# Mutating an antibody against a GspE N-terminal domain-containing protein

The target was a type II secretion system protein GspE N-terminal domain-containing protein from the FCB group.

Target sequence: MKKYGELVLEEGFATEEQIRTALEYQKTSDTLLGKVLVDMGIITLEQQYDLNHLHKLPDNQGKRIGELAVLNGFATESDIERALAFQKKVKGFLGDIMIELGYITAKQHEIILAMQRD

Starting antibody Fv, numbered sequentially along each chain: VH: QVHLVQSGSELKKPGASVKVSCKASGYKFTKFPMKWVRQAPGQGLEWMGWIDPEEGVPAYAQGFTGRFVFSLDTSVDTAFLEISSLKTEDTGIYYCATRLLQLAGPGVVVPLSGLVWGRGTLVTVSS VL: QSVLTQPPSASGTPGQSVNISCSGSSSNIGRNQVYWYQQLPGTAPKLLIYRNNERPSGVPDRFSGSKSDTSASLAISGLRSEDEADYYCATDDIATNSYLFGGGTKLTVL

Structure prediction before any mutation:
Amino acid sequence: MKKYGELVLEEGFATEEQIRTALEYQKTSDTLLGKVLVDMGIITLEQQYDLNHLHKLPDNQGKRIGELAVLNGFATESDIERALAFQKKVKGFLGDIMIELGYITAKQHEIILAMQRD
Amino acid sequence: QVHLVQSGSELKKPGASVKVSCKASGYKFTKFPMKWVRQAPGQGLEWMGWIDPEEGVPAYAQGFTGRFVFSLDTSVDTAFLEISSLKTEDTGIYYCATRLLQLAGPGVVVPLSGLVWGRGTLVTVSS
Amino acid sequence: QSVLTQPPSASGTPGQSVNISCSGSSSNIGRNQVYWYQQLPGTAPKLLIYRNNERPSGVPDRFSGSKSDTSASLAISGLRSEDEADYYCATDDIATNSYLFGGGTKLTVL
């Protein structure tokens, strides 16, 4: 029985590196929002550095990375909502993670699920 | 007062190396990235990248991943740009810059007058 | 490759208004705040506009910035001879994970 990631690779829907990235998210439940924002292409690496610096300041105790990103114009509220929804999904199915990262489409996901049922 | 003091002009031959320094004062050197910008003669500003002061880890823009090396000496609050195997097209002014962040209110920062720029270091590579 | 496009030159007479455009994409101007720098001859660049339309202390209010969709504009009203300089737009670019400068606009005051 072939696993989900093996089928994705065989069908050419994603690269081996993309599958490895998604598997790392699935295995790790404690992913920081800043990293998610960078991986989803919402913020740059330097913007993540600035947000981490801001988040460590005593005056920002109780503020979240997403709130700081919106306040400083690095992201929209909608961007943060998408990233937060992704964090809730990272404990879920590999296919859902890959869709949210933009590595596969929902249609490609359904094709792989159909292959697994056979 | 925040101040970036760059080393003086350099005249080099092709194949040599150069090391430009940028000494910082008036802020906590290890809290803010040092950024580098090139300006070739008669040309615009070109982003080269930045260096993380806490880990000393550089990030280079495309086209600057080979002969260009960013480094720091935190004991003297100084950033360095080293260019090896100099070519005539490396001729230009090299600026260091940093963006200091100041709280304007709860969770909101503003730059202190934007980027703080050094005066630039002219590097001339001529046979 | 990601590019911020500015006209290479602009001109005006004293007292006129001038606009300098900066055209980008959804990966840069469309997502991120725009900065403008003034570079007088033989000097380092100086911040003129930050966060699309904010002025640092000491920058006259005849300089103003705006942004719409994937384009930005610097407006200079009441043009003066000391405004003769090179002007650069800048912003972060998600596509290259980098900071971008526009090609620059040489402003001549006639």

All structures and binding outcomes described here were computed, not measured.

## Variant 1

Mutating heavy proline 33 to isoleucine strengthened the modelled interaction. In CDR-H1, proline had only grazed target Tyr49, whereas isoleucine packed against both Tyr49 and Glu46. Heavy Glu54 also gained a hydrogen bond to target His53. Relief from proline's backbone constraint may have mattered more than the added packing. This variant became the reference, the design on which further mutations were made.

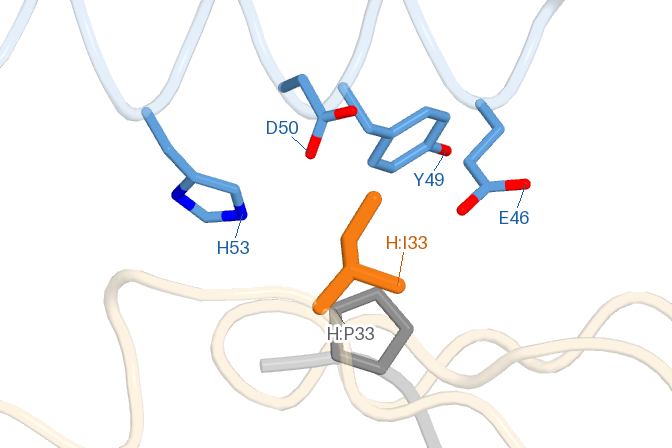
Heavy proline 33 (gray) to isoleucine (orange), with target Glu46, Tyr49, Asp50 and His53 in blue. In every panel, a dashed line is a polar contact in that particular model; the text counts only contacts that most of the models share.

## Variant 2

Changing heavy proline 111 to leucine made the modelled interaction stronger. This CDR-H3 position kept its contact with target Leu71 and now reached Asn72, while heavy Val110 settled against target Leu57 and Asp59. A longer, less constrained residue plausibly let the loop fit more closely. The variant became the reference.

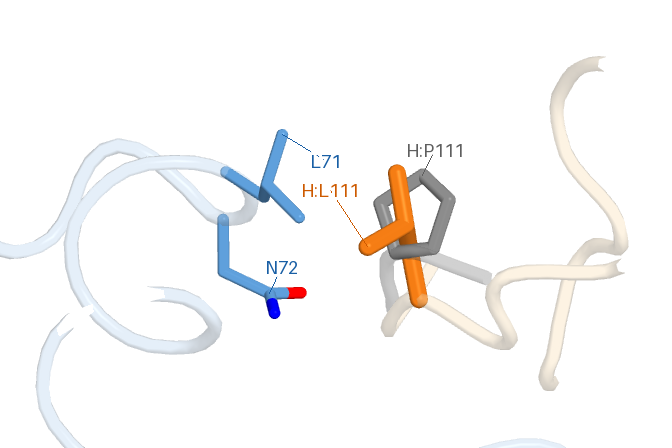
Heavy proline 111 to leucine, beside target Leu71 and Asn72.

## Variant 3

With heavy lysine 31 to threonine and heavy leucine 111 to proline, the modelled interaction weakened. Position 31, in CDR-H1, kept its backbone hydrogen bond to target His53. Proline, however, gave up target Asn72, and heavy Val110 lost target Leu57, making the reversion the likelier cause. Neither mutation was kept.

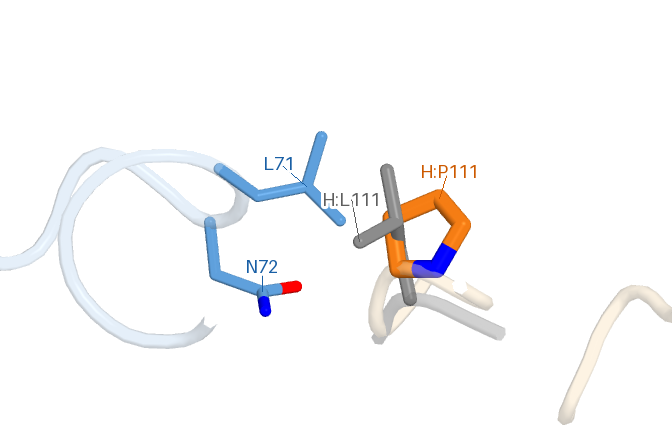
Heavy leucine 111 to proline, beside target Leu71 and Asn72.

## Variant 4

Combining heavy isoleucine 33 to aspartate with heavy leucine 112 to isoleucine made the modelled interaction much weaker. Aspartate still touched target Tyr49 but brought a negative charge close to Glu46 and Asp50. In CDR-H3, Ile112 lost target Phe74. Charge repulsion was a plausible cause, although this pair could not separate the effects. Both mutations were discarded.

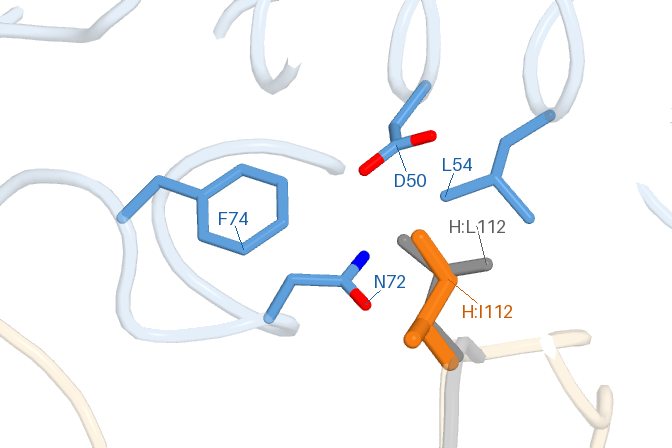
Heavy leucine 112 to isoleucine, with target Asp50, Leu54, Asn72 and Phe74.

## Variant 5

Mutating heavy valine 110 to lysine left the modelled interaction about the same. This CDR-H3 residue gained a salt bridge to target Asp59 but stopped packing against Leu57, which heavy Leu101 picked up. The cost of stripping water from the charges may have offset their attraction. Valine stayed.

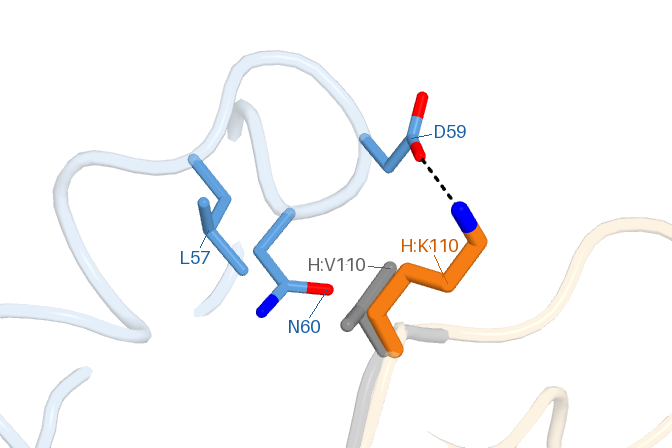
Heavy valine 110 to lysine, near target Leu57, Asp59 and Asn60.

## Variant 6

Shortening light isoleucine 94 to valine made little difference to the modelled interaction. In CDR-L3, isoleucine had lain along the target loop from Gly41 to Thr44, while valine touched only Ile43. The broader contact appeared dispensable, but the reference was unchanged.

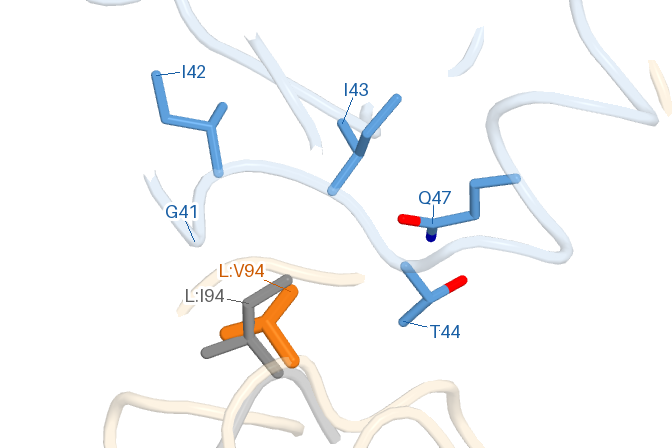
Light isoleucine 94 to valine, with target Gly41 to Thr44 and Gln47.

## Variant 7

After mutation of heavy isoleucine 33 to glutamine and heavy valine 108 to leucine, the modelled interaction held steady. Glutamine only brushed target Glu46, Tyr49 and Asp50, suggesting that close packing there was not essential. Either residue at CDR-H3 position 108 scarcely reached the target. Neither mutation was retained.

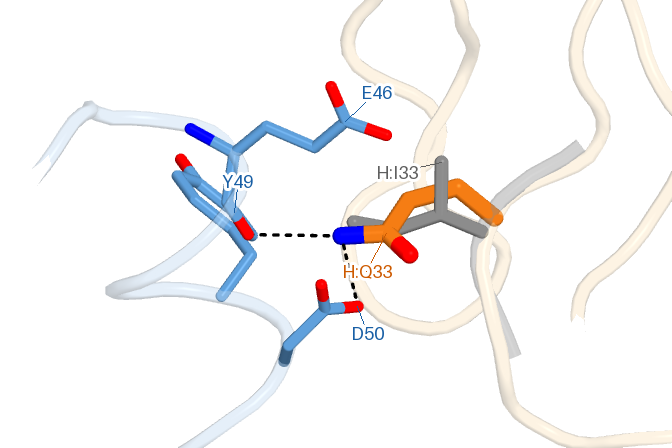
Heavy isoleucine 33 to glutamine, near target Glu46, Tyr49 and Asp50.

## Variant 8

Changing heavy isoleucine 33 to asparagine left the modelled interaction essentially unaltered. A hydrogen bond to target Asp50 replaced the packing on Glu46 and Tyr49, while heavy Arg99 lost its salt bridge to that aspartate. The acidic patch apparently tolerated a neutral amide. Isoleucine remained in the reference.

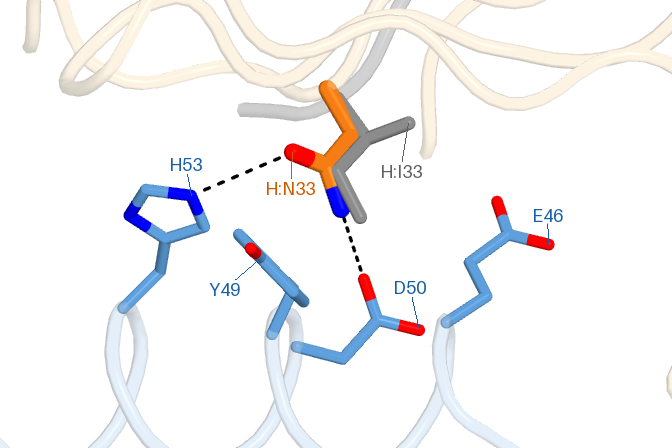
Heavy isoleucine 33 to asparagine, with target Glu46, Tyr49, Asp50 and His53.

## Variant 9

Heavy leucine 111 to methionine, paired with light glutamine 33 to asparagine, produced no clear change in the modelled interaction. Methionine, also hydrophobic, covered target Leu71 and Asn72 as leucine had. Light position 33, in CDR-L1, exchanged contact with target Gly73 for a hydrogen bond to the backbone of target Asn72. The pair was not adopted.

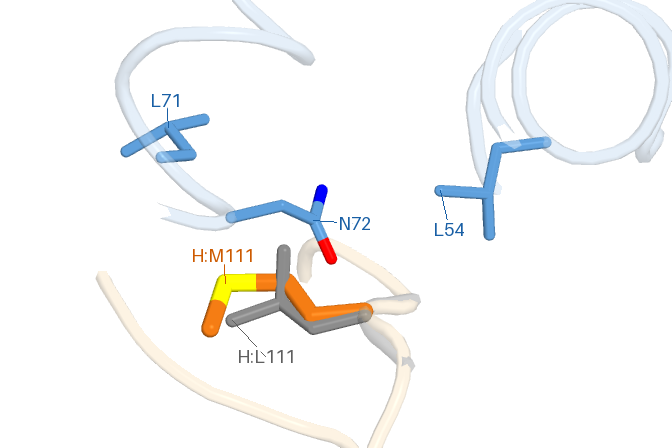
Heavy leucine 111 to methionine, near target Leu54, Leu71 and Asn72.

## Variant 10

On its own, heavy leucine 112 to isoleucine left the modelled interaction about as strong as before. Target Phe74 was lost, but packing on Asp50 and Leu54 and the backbone hydrogen bond to Asn72 survived, and heavy Phe32 gained contacts. This pointed to heavy Asp33 as the main liability in variant 4. Leucine stayed.

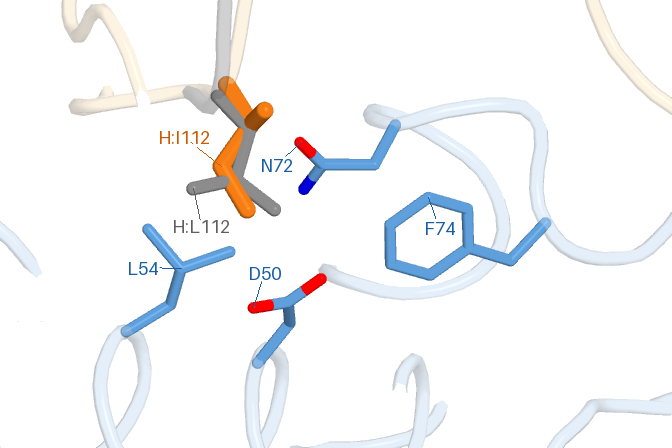
Heavy leucine 112 to isoleucine, with target Asp50, Leu54, Asn72 and Phe74.

## Variant 11

Together, heavy isoleucine 33 to leucine and light glutamine 33 to asparagine strengthened the modelled interaction. Leucine kept target Tyr49 but released Glu46, and asparagine again bonded to the backbone of target Asn72. Heavy Lys35 gained a salt bridge to target Asp50, while heavy Trp47 and Leu101 packed against target Glu46 and Leu57, respectively. The benefit may have come from this wider adjustment, and neither mutation could be credited alone. Both entered the reference.

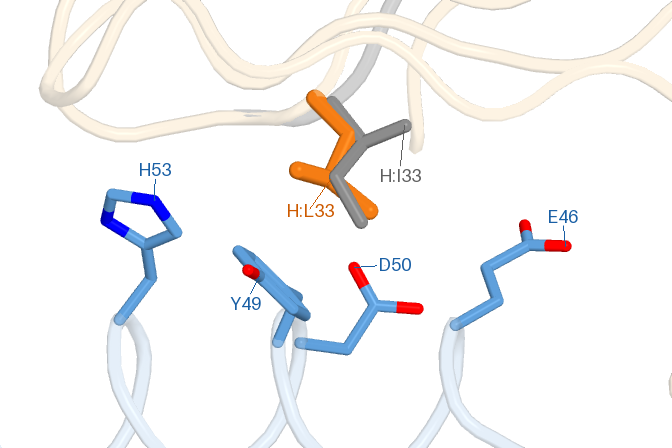
Heavy isoleucine 33 to leucine, with target Glu46, Tyr49, Asp50 and His53.

## Variant 12

Mutating light isoleucine 94 to threonine had no appreciable effect on the modelled interaction. Threonine lost target Ile42 and Thr44 but still lay against Gly41 and Ile43. Its branched shape and methyl group probably sufficed despite the polar hydroxyl. The reference stood.

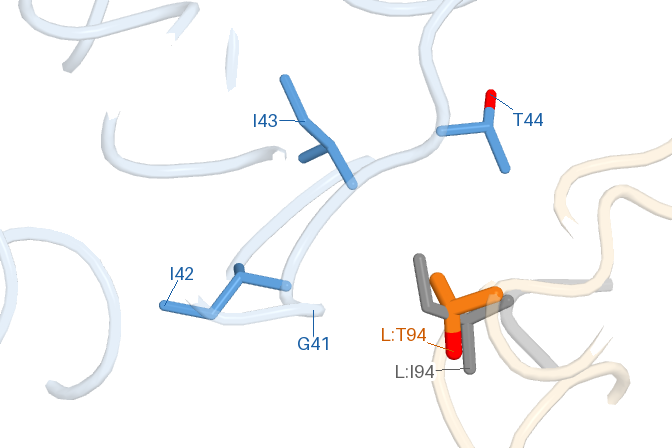
Light isoleucine 94 to threonine, beside target Gly41 to Thr44.

## Variant 13

With light isoleucine 94 to serine, the modelled interaction became weaker. Serine, which lacks threonine's methyl group, made no lasting contact with the target. Every tolerated residue here had reached target Ile43, suggesting that this was the contact worth preserving. Serine was rejected.

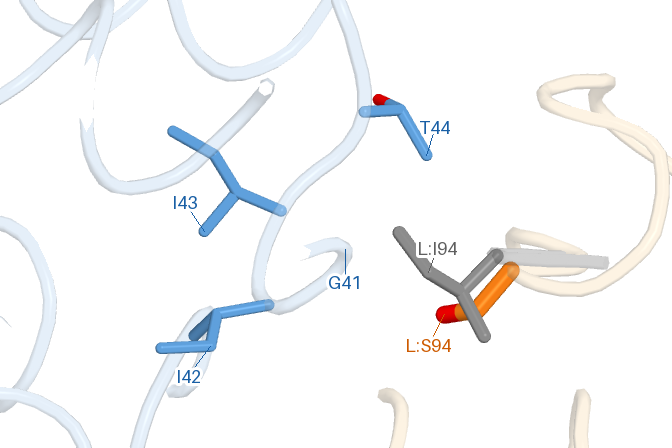
Light isoleucine 94 to serine, beside target Gly41 to Thr44.

## Variant 14

Heavy valine 109 to threonine and light isoleucine 94 to valine together gave a stronger modelled interaction. In CDR-H3, threonine packed against target Lys63 and Leu71, which valine had only skimmed. Light Val94 again touched just target Ile43. Its neutrality in variant 6 suggested that threonine supplied the gain, although the reference had since changed. Both mutations were carried forward.

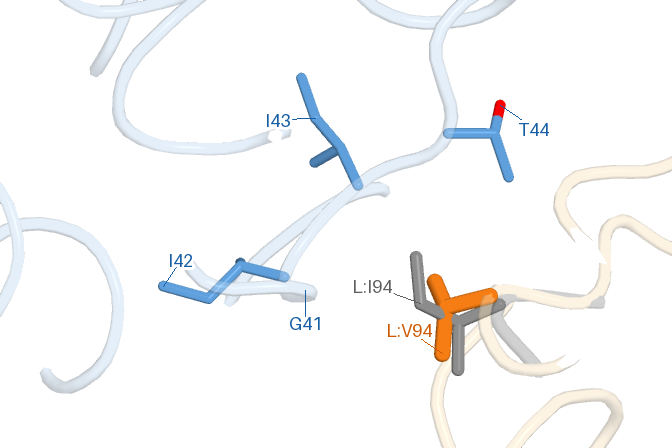
Light isoleucine 94 to valine, beside target Gly41 to Thr44.

## Variant 15

Changing heavy lysine 31 to threonine left the modelled interaction much as it was. The backbone hydrogen bond to target His53 persisted, as expected of a bond that needs no particular side chain, although heavy Arg99 lost its salt bridge to target Asp50. The result further implicated proline in variant 3. Lysine was retained.

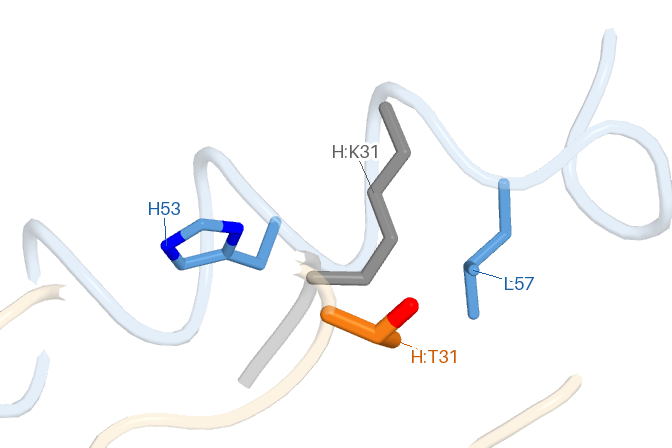
Heavy lysine 31 to threonine, near target His53 and Leu57.

## Variant 16

Pairing heavy tryptophan 50 to isoleucine with light asparagine 97 to tyrosine greatly weakened the modelled interaction. The CDR-H2 tryptophan had covered target Leu45, Glu46 and Tyr49, and the CDR-L3 asparagine had hydrogen-bonded to the backbone of that leucine. The variant could not be placed reliably on the target, so no new contacts were available to explain the loss. Both mutations were dropped.

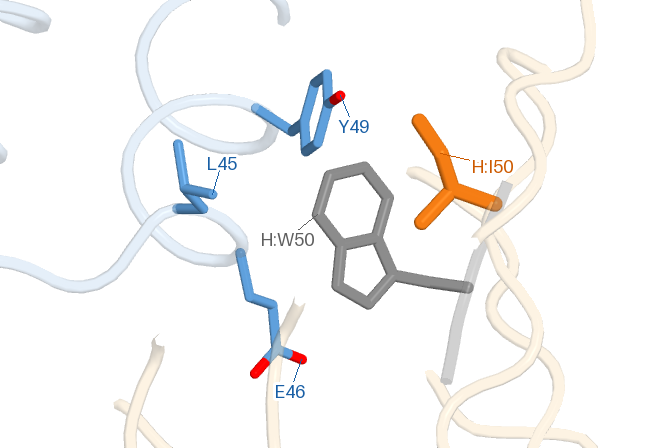
Heavy tryptophan 50 to isoleucine, with target Leu45, Glu46 and Tyr49.

## The final design and the target's preferences

Variant 14 was the best design overall, differing from the start by heavy Leu33, Thr109 and Leu111 and light Asn33 and Val94. Its modelled interaction was much stronger than the starting antibody's, and its interface was predicted with moderate confidence.

Final sequence: VH: QVHLVQSGSELKKPGASVKVSCKASGYKFTKFLMKWVRQAPGQGLEWMGWIDPEEGVPAYAQGFTGRFVFSLDTSVDTAFLEISSLKTEDTGIYYCATRLLQLAGPGVTVLLSGLVWGRGTLVTVSS VL: QSVLTQPPSASGTPGQSVNISCSGSSSNIGRNNVYWYQQLPGTAPKLLIYRNNERPSGVPDRFSGSKSDTSASLAISGLRSEDEADYYCATDDVATNSYLFGGGTKLTVL

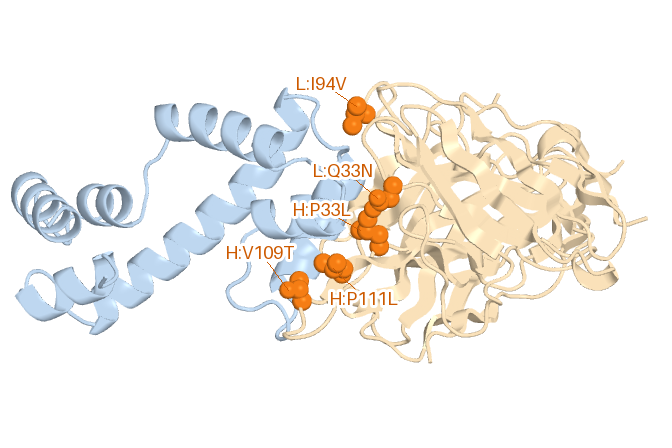
The final complex, with the target pale blue, the antibody pale orange and the mutated side chains as orange spheres.

Along the target helix bearing Glu46, Tyr49 and Asp50, the predictions favored a neutral residue other than proline at heavy 33, with leucine doing best when accompanied by light Asn33. Positively charged heavy Lys35 and Arg99, never varied, paired with the two acids. Around target Leu54, Leu71 and Asn72, the predictions favored hydrophobic side chains such as leucine at heavy 111 and 112, with threonine at heavy 109 in the best combination. At light 94, they favored a branched side chain able to reach target Ile43.

The predictions argued against a negative charge at heavy 33, proline at heavy 33 or 111, serine at light 94, and replacing the aromatic heavy Trp50 and the hydrogen-bonding light Asn97 together.